Mutating a nanobody against an Algoriphagus DUF2141 domain-containing protein

Target, the DUF2141 domain-containing protein: MLNWLFILSILVLNLNTQGSIPEIILQVKHANSDEGWIRVLVFSDPKGFPDQIEKAMKSYSIKPKNKSIELDLSDIPEGRYAITAIHDEDGNGKLTTNSLGYPLEKYGFSNNPKVYFSSPSFEKVAIQVGKTSKRILINLH

Starting nanobody (numbered sequentially, not by an antibody scheme): QVQLVESGGGLVQAGGSLRLSCAASGFIFIIHGMAWYRQAPGKEREWVAAISPDGGLTKYADSVKGRFTISRDNAKNTVYLQMNSLKPEDTAVYYCYVKSSPEYWGQGTQVTVSA

This is the structural model for those sequences.
């Protein structure tokens, strides 16, 4: 005798396998203005964190709107990452270390650590990017 | 290439003053706390002072409290150490320092305090 309840249970489980693609969104808030660029550096390794641009796995330059940005990071492989965000208000076209630090520049890191006398460690700011959707908030200071 | 270049050292009489400068380049200055260290002949390098990225927090070794003031100018990528009421025991090579991955040191500037 065929067990239709068991067969129906298998069909229900298979129909429930359709999930949404994981979405990884970075939000950077509290820019001084909508001028210039929010520069985002993504590090997959402690070396070069927080600010060696050539050691970043990826970098982005996004024009702020309403003193904030949203950045789709869903193309980043699964892994652990530290993120640095800087408001480059000058609006020059190229990110260089010598062009940053003009007066009134704001910055922040993933996990929004308190910064005292040393840059936060990679481990303190690291976030996990996996198979689940995630919104990452960075507050500029 | 990260560079920390100290200047302002020299010979001074006890009770005198010096101002050290550290010009920084090759990293994003405004996101780093900075420090001064010193090394007297035959001694281990010792911490002197530290300053937060925005300059709002400072800390000093007990031996220099009330005499030394650390400051920074983020527009000029420069850290300062104002040294007042200098004593012969302040004689050392003074180093600018940033903790990063890896950490970086300046070449140092000699301060000599004569009796």

All structures and outcomes here come from computational prediction, not from experiment.

1. Pro53→Thr + Lys99→Tyr + Tyr104→Leu is predicted to boost binding and becomes the parent. In CDR2, Pro53 only rested against target Tyr107 and Val115. Threonine brings a hydroxyl and a backbone NH, and it hydrogen-bonds to target Tyr107 and the Tyr116 backbone. In CDR3, position 99 trades target Ser118 for Phe117, while position 104 makes no lasting contact before or after. The new hydrogen bonds may explain the gain, but the whole nanobody also repositions.

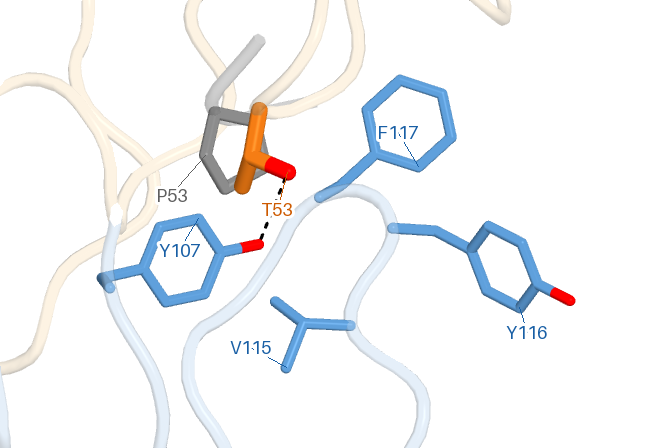
Pro53→Thr beside target Tyr107, Val115 and Tyr116, with the old side chain gray, the new one orange and target residues blue. Dashes in these pictures mark polar contacts in a single prediction; only those that persist from model to model count as bonds in the text.

2. Ile28→Lys + Leu57→Asp + Tyr99→Leu is predicted to diminish binding sharply, leaving no reliable model of the complex. In the parent, Ile28 of CDR1 lies against target Asp51, Ile86, Leu100 and Leu104, Leu57 of CDR2 against Tyr116 and Phe117, and Tyr99 against Phe117. Placing charges on these largely nonpolar surfaces is probably costly.

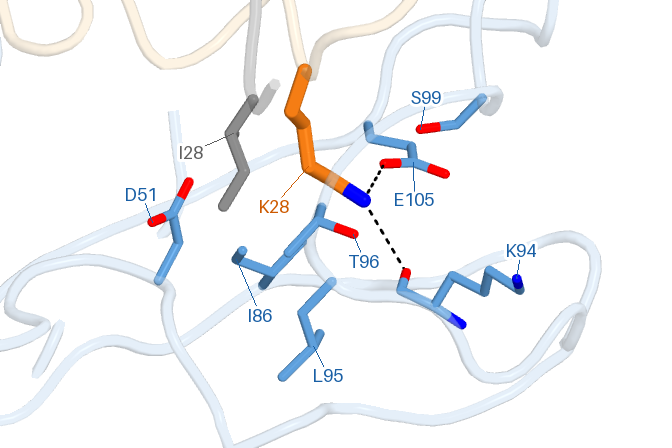
Ile28→Lys near target Asp51, Ile86 and Leu95.

3. With His32→Leu + Ile51→Tyr + Leu57→Phe, predicted binding is greatly diminished and the placement becomes uncertain. His32 in CDR1 hydrogen-bonds to target Asp51, which a leucine side chain cannot do. Ile51 in CDR2 only grazes target Phe117, so enlarging it and Leu57 may add crowding rather than useful contact.

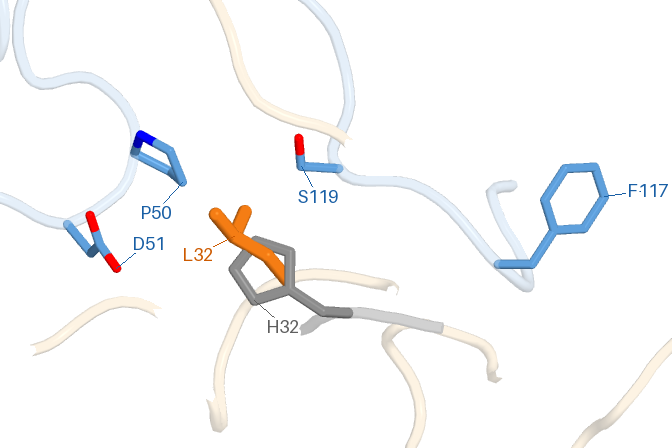
His32→Leu near target Pro50, Asp51 and Ser119.

4. The conservative pair Ile30→Leu + Tyr99→Phe is predicted to diminish binding. Leu30 in CDR1 keeps isoleucine's contacts with target Leu104, Lys106 and Tyr107 and adds Glu105. Phe99 lacks tyrosine's hydroxyl but still meets target Phe117. These contacts do not explain the decline.

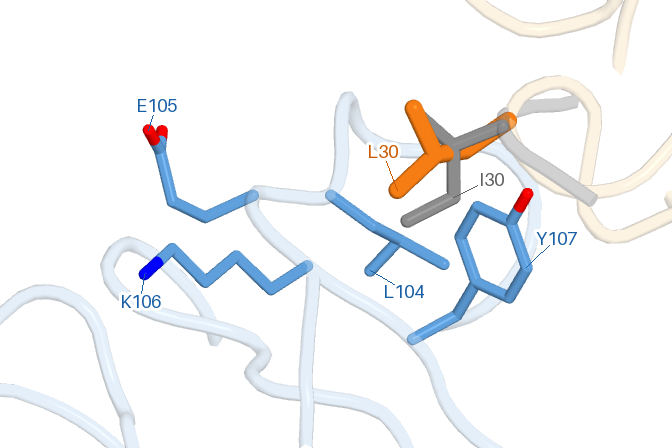
Ile30→Leu beside target Leu104, Glu105, Lys106 and Tyr107.

5. Ile30→Pro + Thr53→Gly + Tyr99→Lys is expected to diminish binding severely, and no dependable complex emerges. Glycine removes the side chain that engages target Tyr107, proline constrains CDR1 beside that same residue, and lysine replaces the ring against target Phe117. Disturbing two neighbours of Tyr107 at once is a plausible cause.

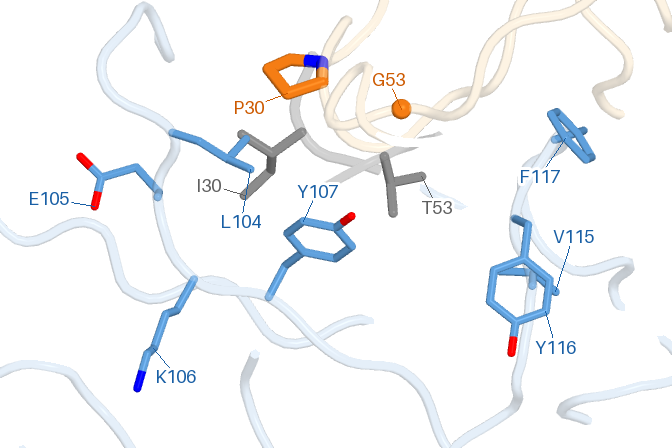
Ile30→Pro + Thr53→Gly near target Lys106, Tyr107 and Tyr116.

6. For Ala50→Phe + Ile51→Tyr + Tyr99→Glu, the prediction is greatly diminished binding, with no settled orientation. All three positions border target Phe117. The small Ala50 in CDR2 may leave room for that ring, which added aromatic bulk could crowd, and glutamate offers it a poor partner.

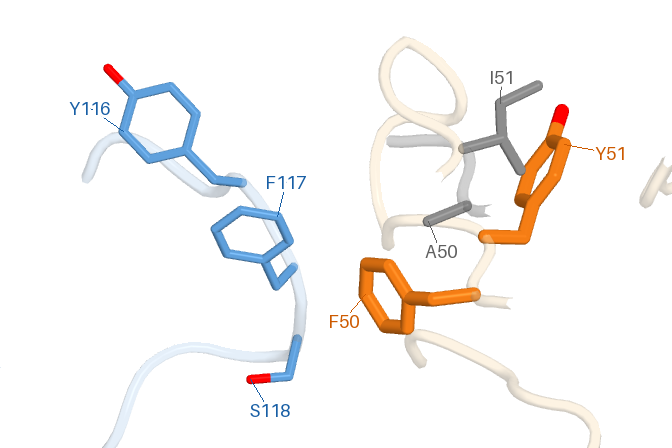
Ala50→Phe + Ile51→Tyr near target Tyr116, Phe117 and Ser118.

7. Ile31→His + His32→Ser + Thr53→Met is predicted to diminish binding steeply, and the complex cannot be modelled with confidence. Ile31 in CDR1 nestles among target Pro50, Asp51, Tyr107 and Phe109, a mostly hydrophobic site that may reject polar histidine. Serine may be too short to reach target Asp51, and methionine lacks threonine's hydroxyl.

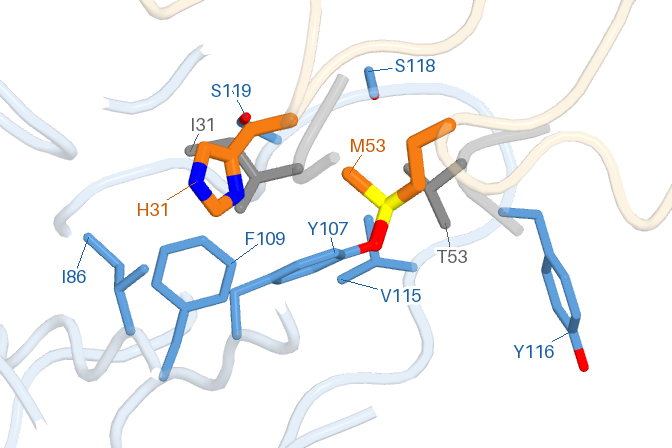
Ile31→His + Thr53→Met near target Ile86, Tyr107, Phe109 and Val115.

8. Ile28→Lys + Ile30→Leu + Ser52→Asp greatly diminishes predicted binding and yields no trustworthy placement. Lysine again replaces a hydrophobic contact with target Ile86, and Leu30 was part of the unfavorable pair in round 4. In CDR2, Ser52 sits against target Tyr116 and Phe117, where a short, charged side chain may be hard to bury.

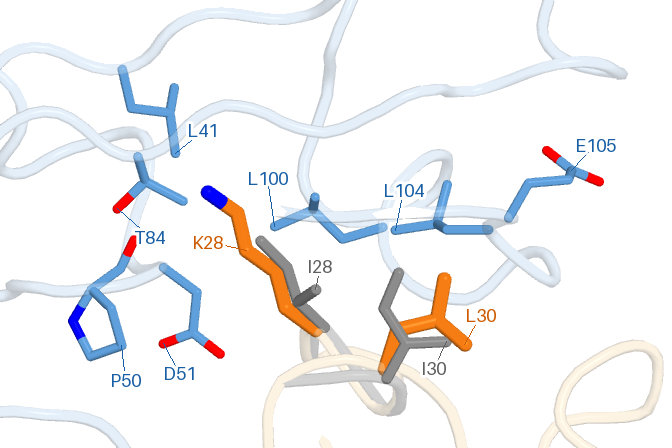
Ile28→Lys + Ile30→Leu, laid onto the parent's pose, near target Asp51, Leu100 and Leu104.

9. Leu57→Ser + Tyr99→Lys is predicted to diminish binding, less drastically than the last round, though the docking remains uncertain. Both parent residues touch target Phe117, and Leu57 also covers Tyr116. Removing both nonpolar contacts likely leaves these rings poorly covered, but the share of each mutation is unknown.

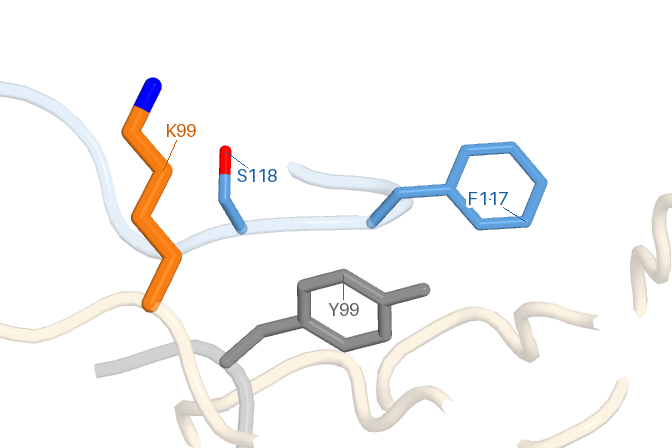
Tyr99→Lys near target Phe117 and Ser118.

10. Ser52→Leu + Leu57→Val is expected to diminish binding heavily, with no credible bound arrangement. Both positions face target Tyr116 and Phe117, and both replacements are hydrophobic, so shape may be at fault. Leucine branches close to the backbone where serine was small, and valine shortens the reach of position 57.

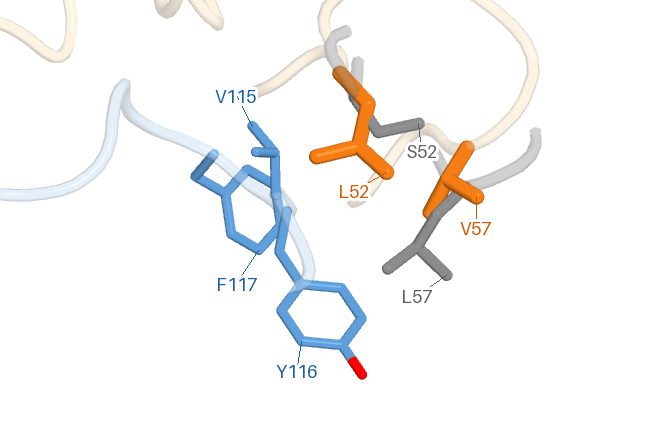
Ser52→Leu + Leu57→Val near target Val115, Tyr116 and Phe117.

11. Ile30→Phe + Gly33→Pro + Tyr99→Lys is predicted to boost binding and replaces the round 1 design as parent. As the nanobody resettles, Phe30 keeps target Tyr107 and exchanges Leu104 and Lys106 for Ile86 and Glu105. In CDR1, Gly33 had a backbone hydrogen bond to target Phe117. Proline gives this up but lies along target Val115, Tyr116, Phe117 and Ser118. Lys99 leaves Phe117 and only skims target Ser118 and Ser119. The broader CDR1 packing probably drives the gain, and may make a ring at position 99 dispensable.

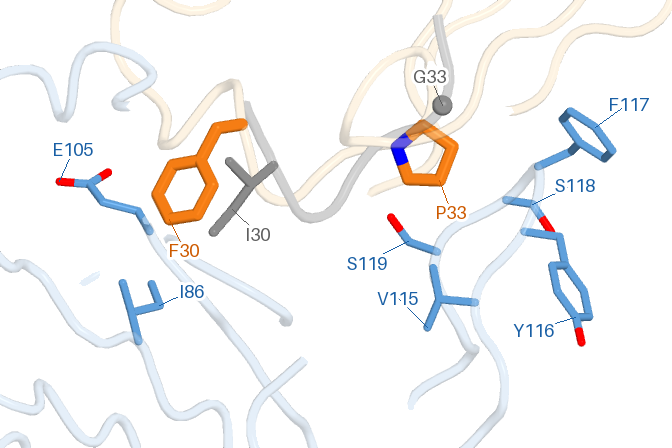
Ile30→Phe + Gly33→Pro beside target Ile86, Glu105 and Val115 through Ser119.

12. Ser52→Arg + Pro102→Gly boosts predicted binding, and this design is the next parent. Ser52 had only brushed target Tyr116 and Phe117, whereas arginine lies against Tyr116. Its long, flexible chain and flat, cationic tip suit an aromatic face. Position 102 in CDR3 has no persistent target contact either way, but neighbouring Ser101 swaps hydrogen bonds to the target's Pro46 and Gly48 backbone for simple contact with Gly48. Binder Phe30 also gains target Lys106. Either mutation could be responsible.

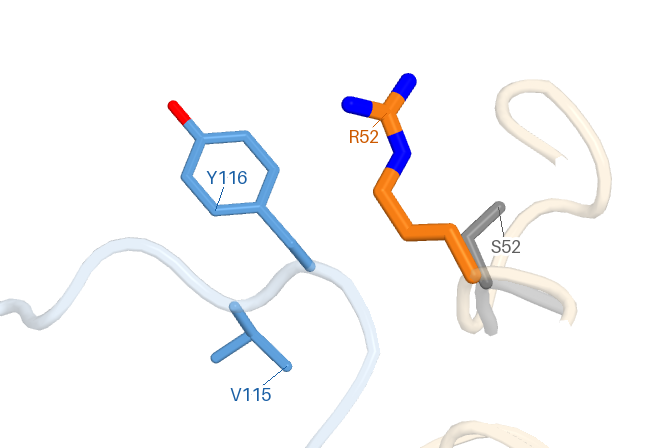
Ser52→Arg beside target Val115 and Tyr116.

13. Ile51→Leu + Thr53→Tyr is predicted to diminish binding substantially. Position 51 remains at the fringe of target Tyr116 and Phe117. Tyr53 touches target Tyr107 and His141 but loses threonine's hydrogen bond to Tyr107. Binder Ile31 gains a backbone hydrogen bond to that tyrosine, while Phe30 loses target Lys106. The bulkier residue at 53 is the likelier culprit.

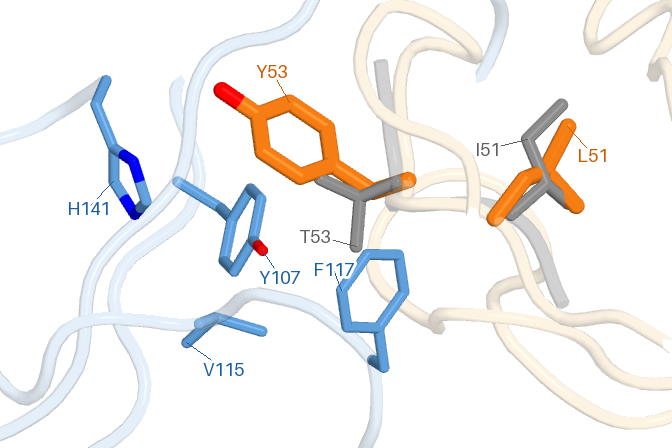
Ile51→Leu + Thr53→Tyr near target Tyr107, Phe117 and His141.

14. With Phe27→Tyr + Phe30→Tyr + Ser101→Ile, binding is predicted to diminish markedly. Position 27 in CDR1 stays peripheral. Tyr30 keeps target Glu105 and gains Gly101 but loses Ile86, Lys106 and Tyr107, suggesting that its hydroxyl is unwelcome near Ile86. Ile101 leaves target Gly48 and just reaches Gln52. Binder Ile28 loses target Ile86 too, and a hydrogen bond to target Ser119 passes from binder Lys99 to Ser100.

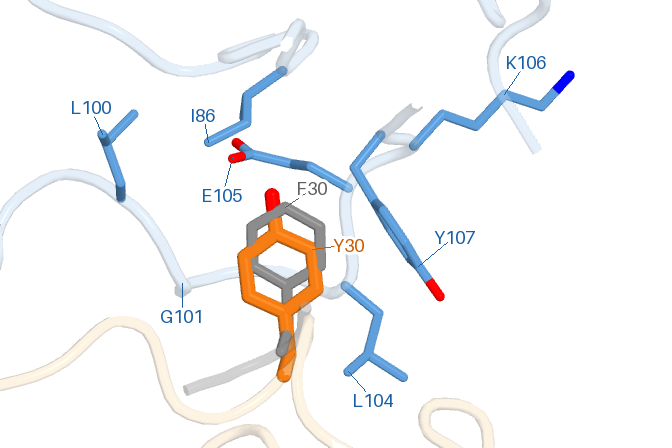
Phe30→Tyr near target Ile86, Gly101, Glu105 and Tyr107.

15. Pro33→Gly + Thr53→Gly + Leu57→Ser is expected to diminish binding drastically, leaving the complex poorly defined. Each mutation strips away side-chain atoms that engage target Tyr107 or the loop from Val115 to Ser118. The glycines may also loosen CDR1 and CDR2.

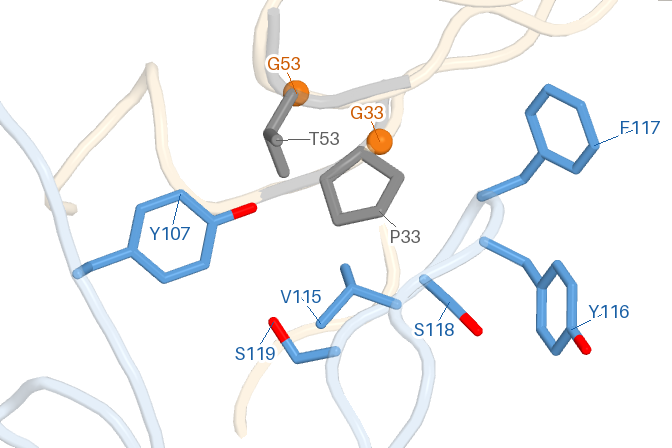
Pro33→Gly + Thr53→Gly near target Tyr107 and Val115 through Ser119.

16. Predicted binding is greatly diminished by Phe27→Tyr + Thr53→Trp, and no convincing placement is found. Phe27 has only glancing contact with target Asp51, Gln52 and Thr97. Tryptophan replaces the compact hydrogen-bonding partner of target Tyr107, so, as in round 13, a large ring at 53 is the main suspect.

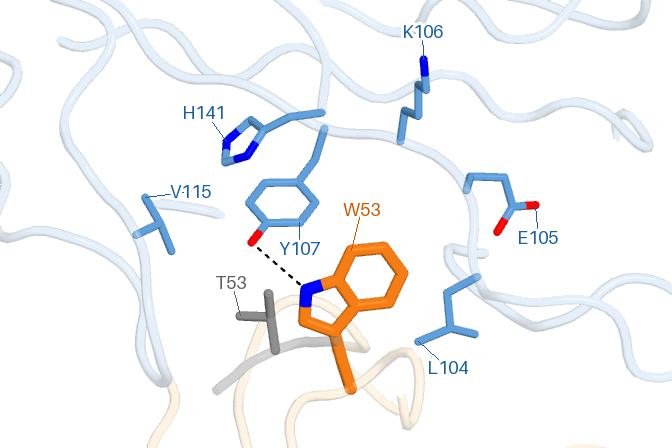
Thr53→Trp near target Tyr107, Val115 and His141.

17. Ile28→Tyr + Thr53→Arg + Leu57→Phe is predicted to diminish binding sharply, with the docking unresolved. Ile28 fits against target Asp51, Ile86 and Leu95, Thr53 against Tyr107, and Leu57 against Tyr116 and Phe117. Every replacement is larger and may overfill its site.

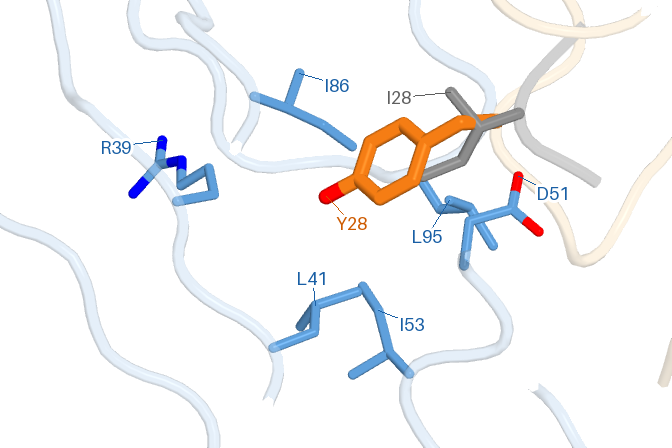
Ile28→Tyr near target Asp51, Ile86 and Leu95.

The round 12 design is the best overall, with a confidently modelled interface and predicted binding far above the start. It carries Ile30→Phe + Gly33→Pro + Ser52→Arg + Pro53→Thr + Pro102→Gly + Tyr104→Leu, with position 99 back at lysine.

Final nanobody: QVQLVESGGGLVQAGGSLRLSCAASGFIFFIHPMAWYRQAPGKEREWVAAIRTDGGLTKYADSVKGRFTISRDNAKNTVYLQMNSLKPEDTAVYYCYVKSSGELWGQGTQVTVSA

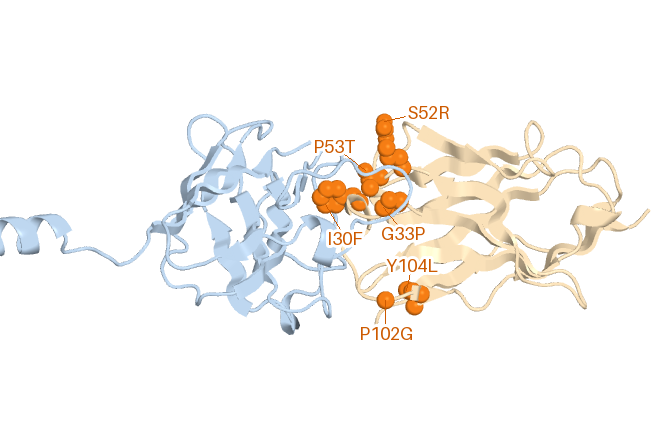
The final complex, with the target pale blue, the binder pale orange and side chains that differ from the start as orange spheres.

The predictions favor a binder that covers two areas of this target. Around target Pro50, Asp51, Ile86 and Tyr107, they favor hydrophobic Ile28, Phe30 and Ile31, with His32 beside them. Hydrogen bonds run from the binder's Ile28 backbone and Ser100 to target Asp51, and from the small, polar Thr53 to target Tyr107. Along the target loop from Val115 to Ser119, they favor compact Pro33 and Ala50, long Arg52 against Tyr116, and Leu57 across Tyr116 and Phe117. Binder Lys59 adds contact with Phe117, and the Lys99 backbone bonds to Ser119.

The predictions disfavor lysine or tyrosine at binder position 28, tyrosine at 30, polar or aromatic residues at 57, aromatics at 50 and 51, and either glycine or bulk at 53. Because every round combined mutations, these preferences for single positions remain inferences.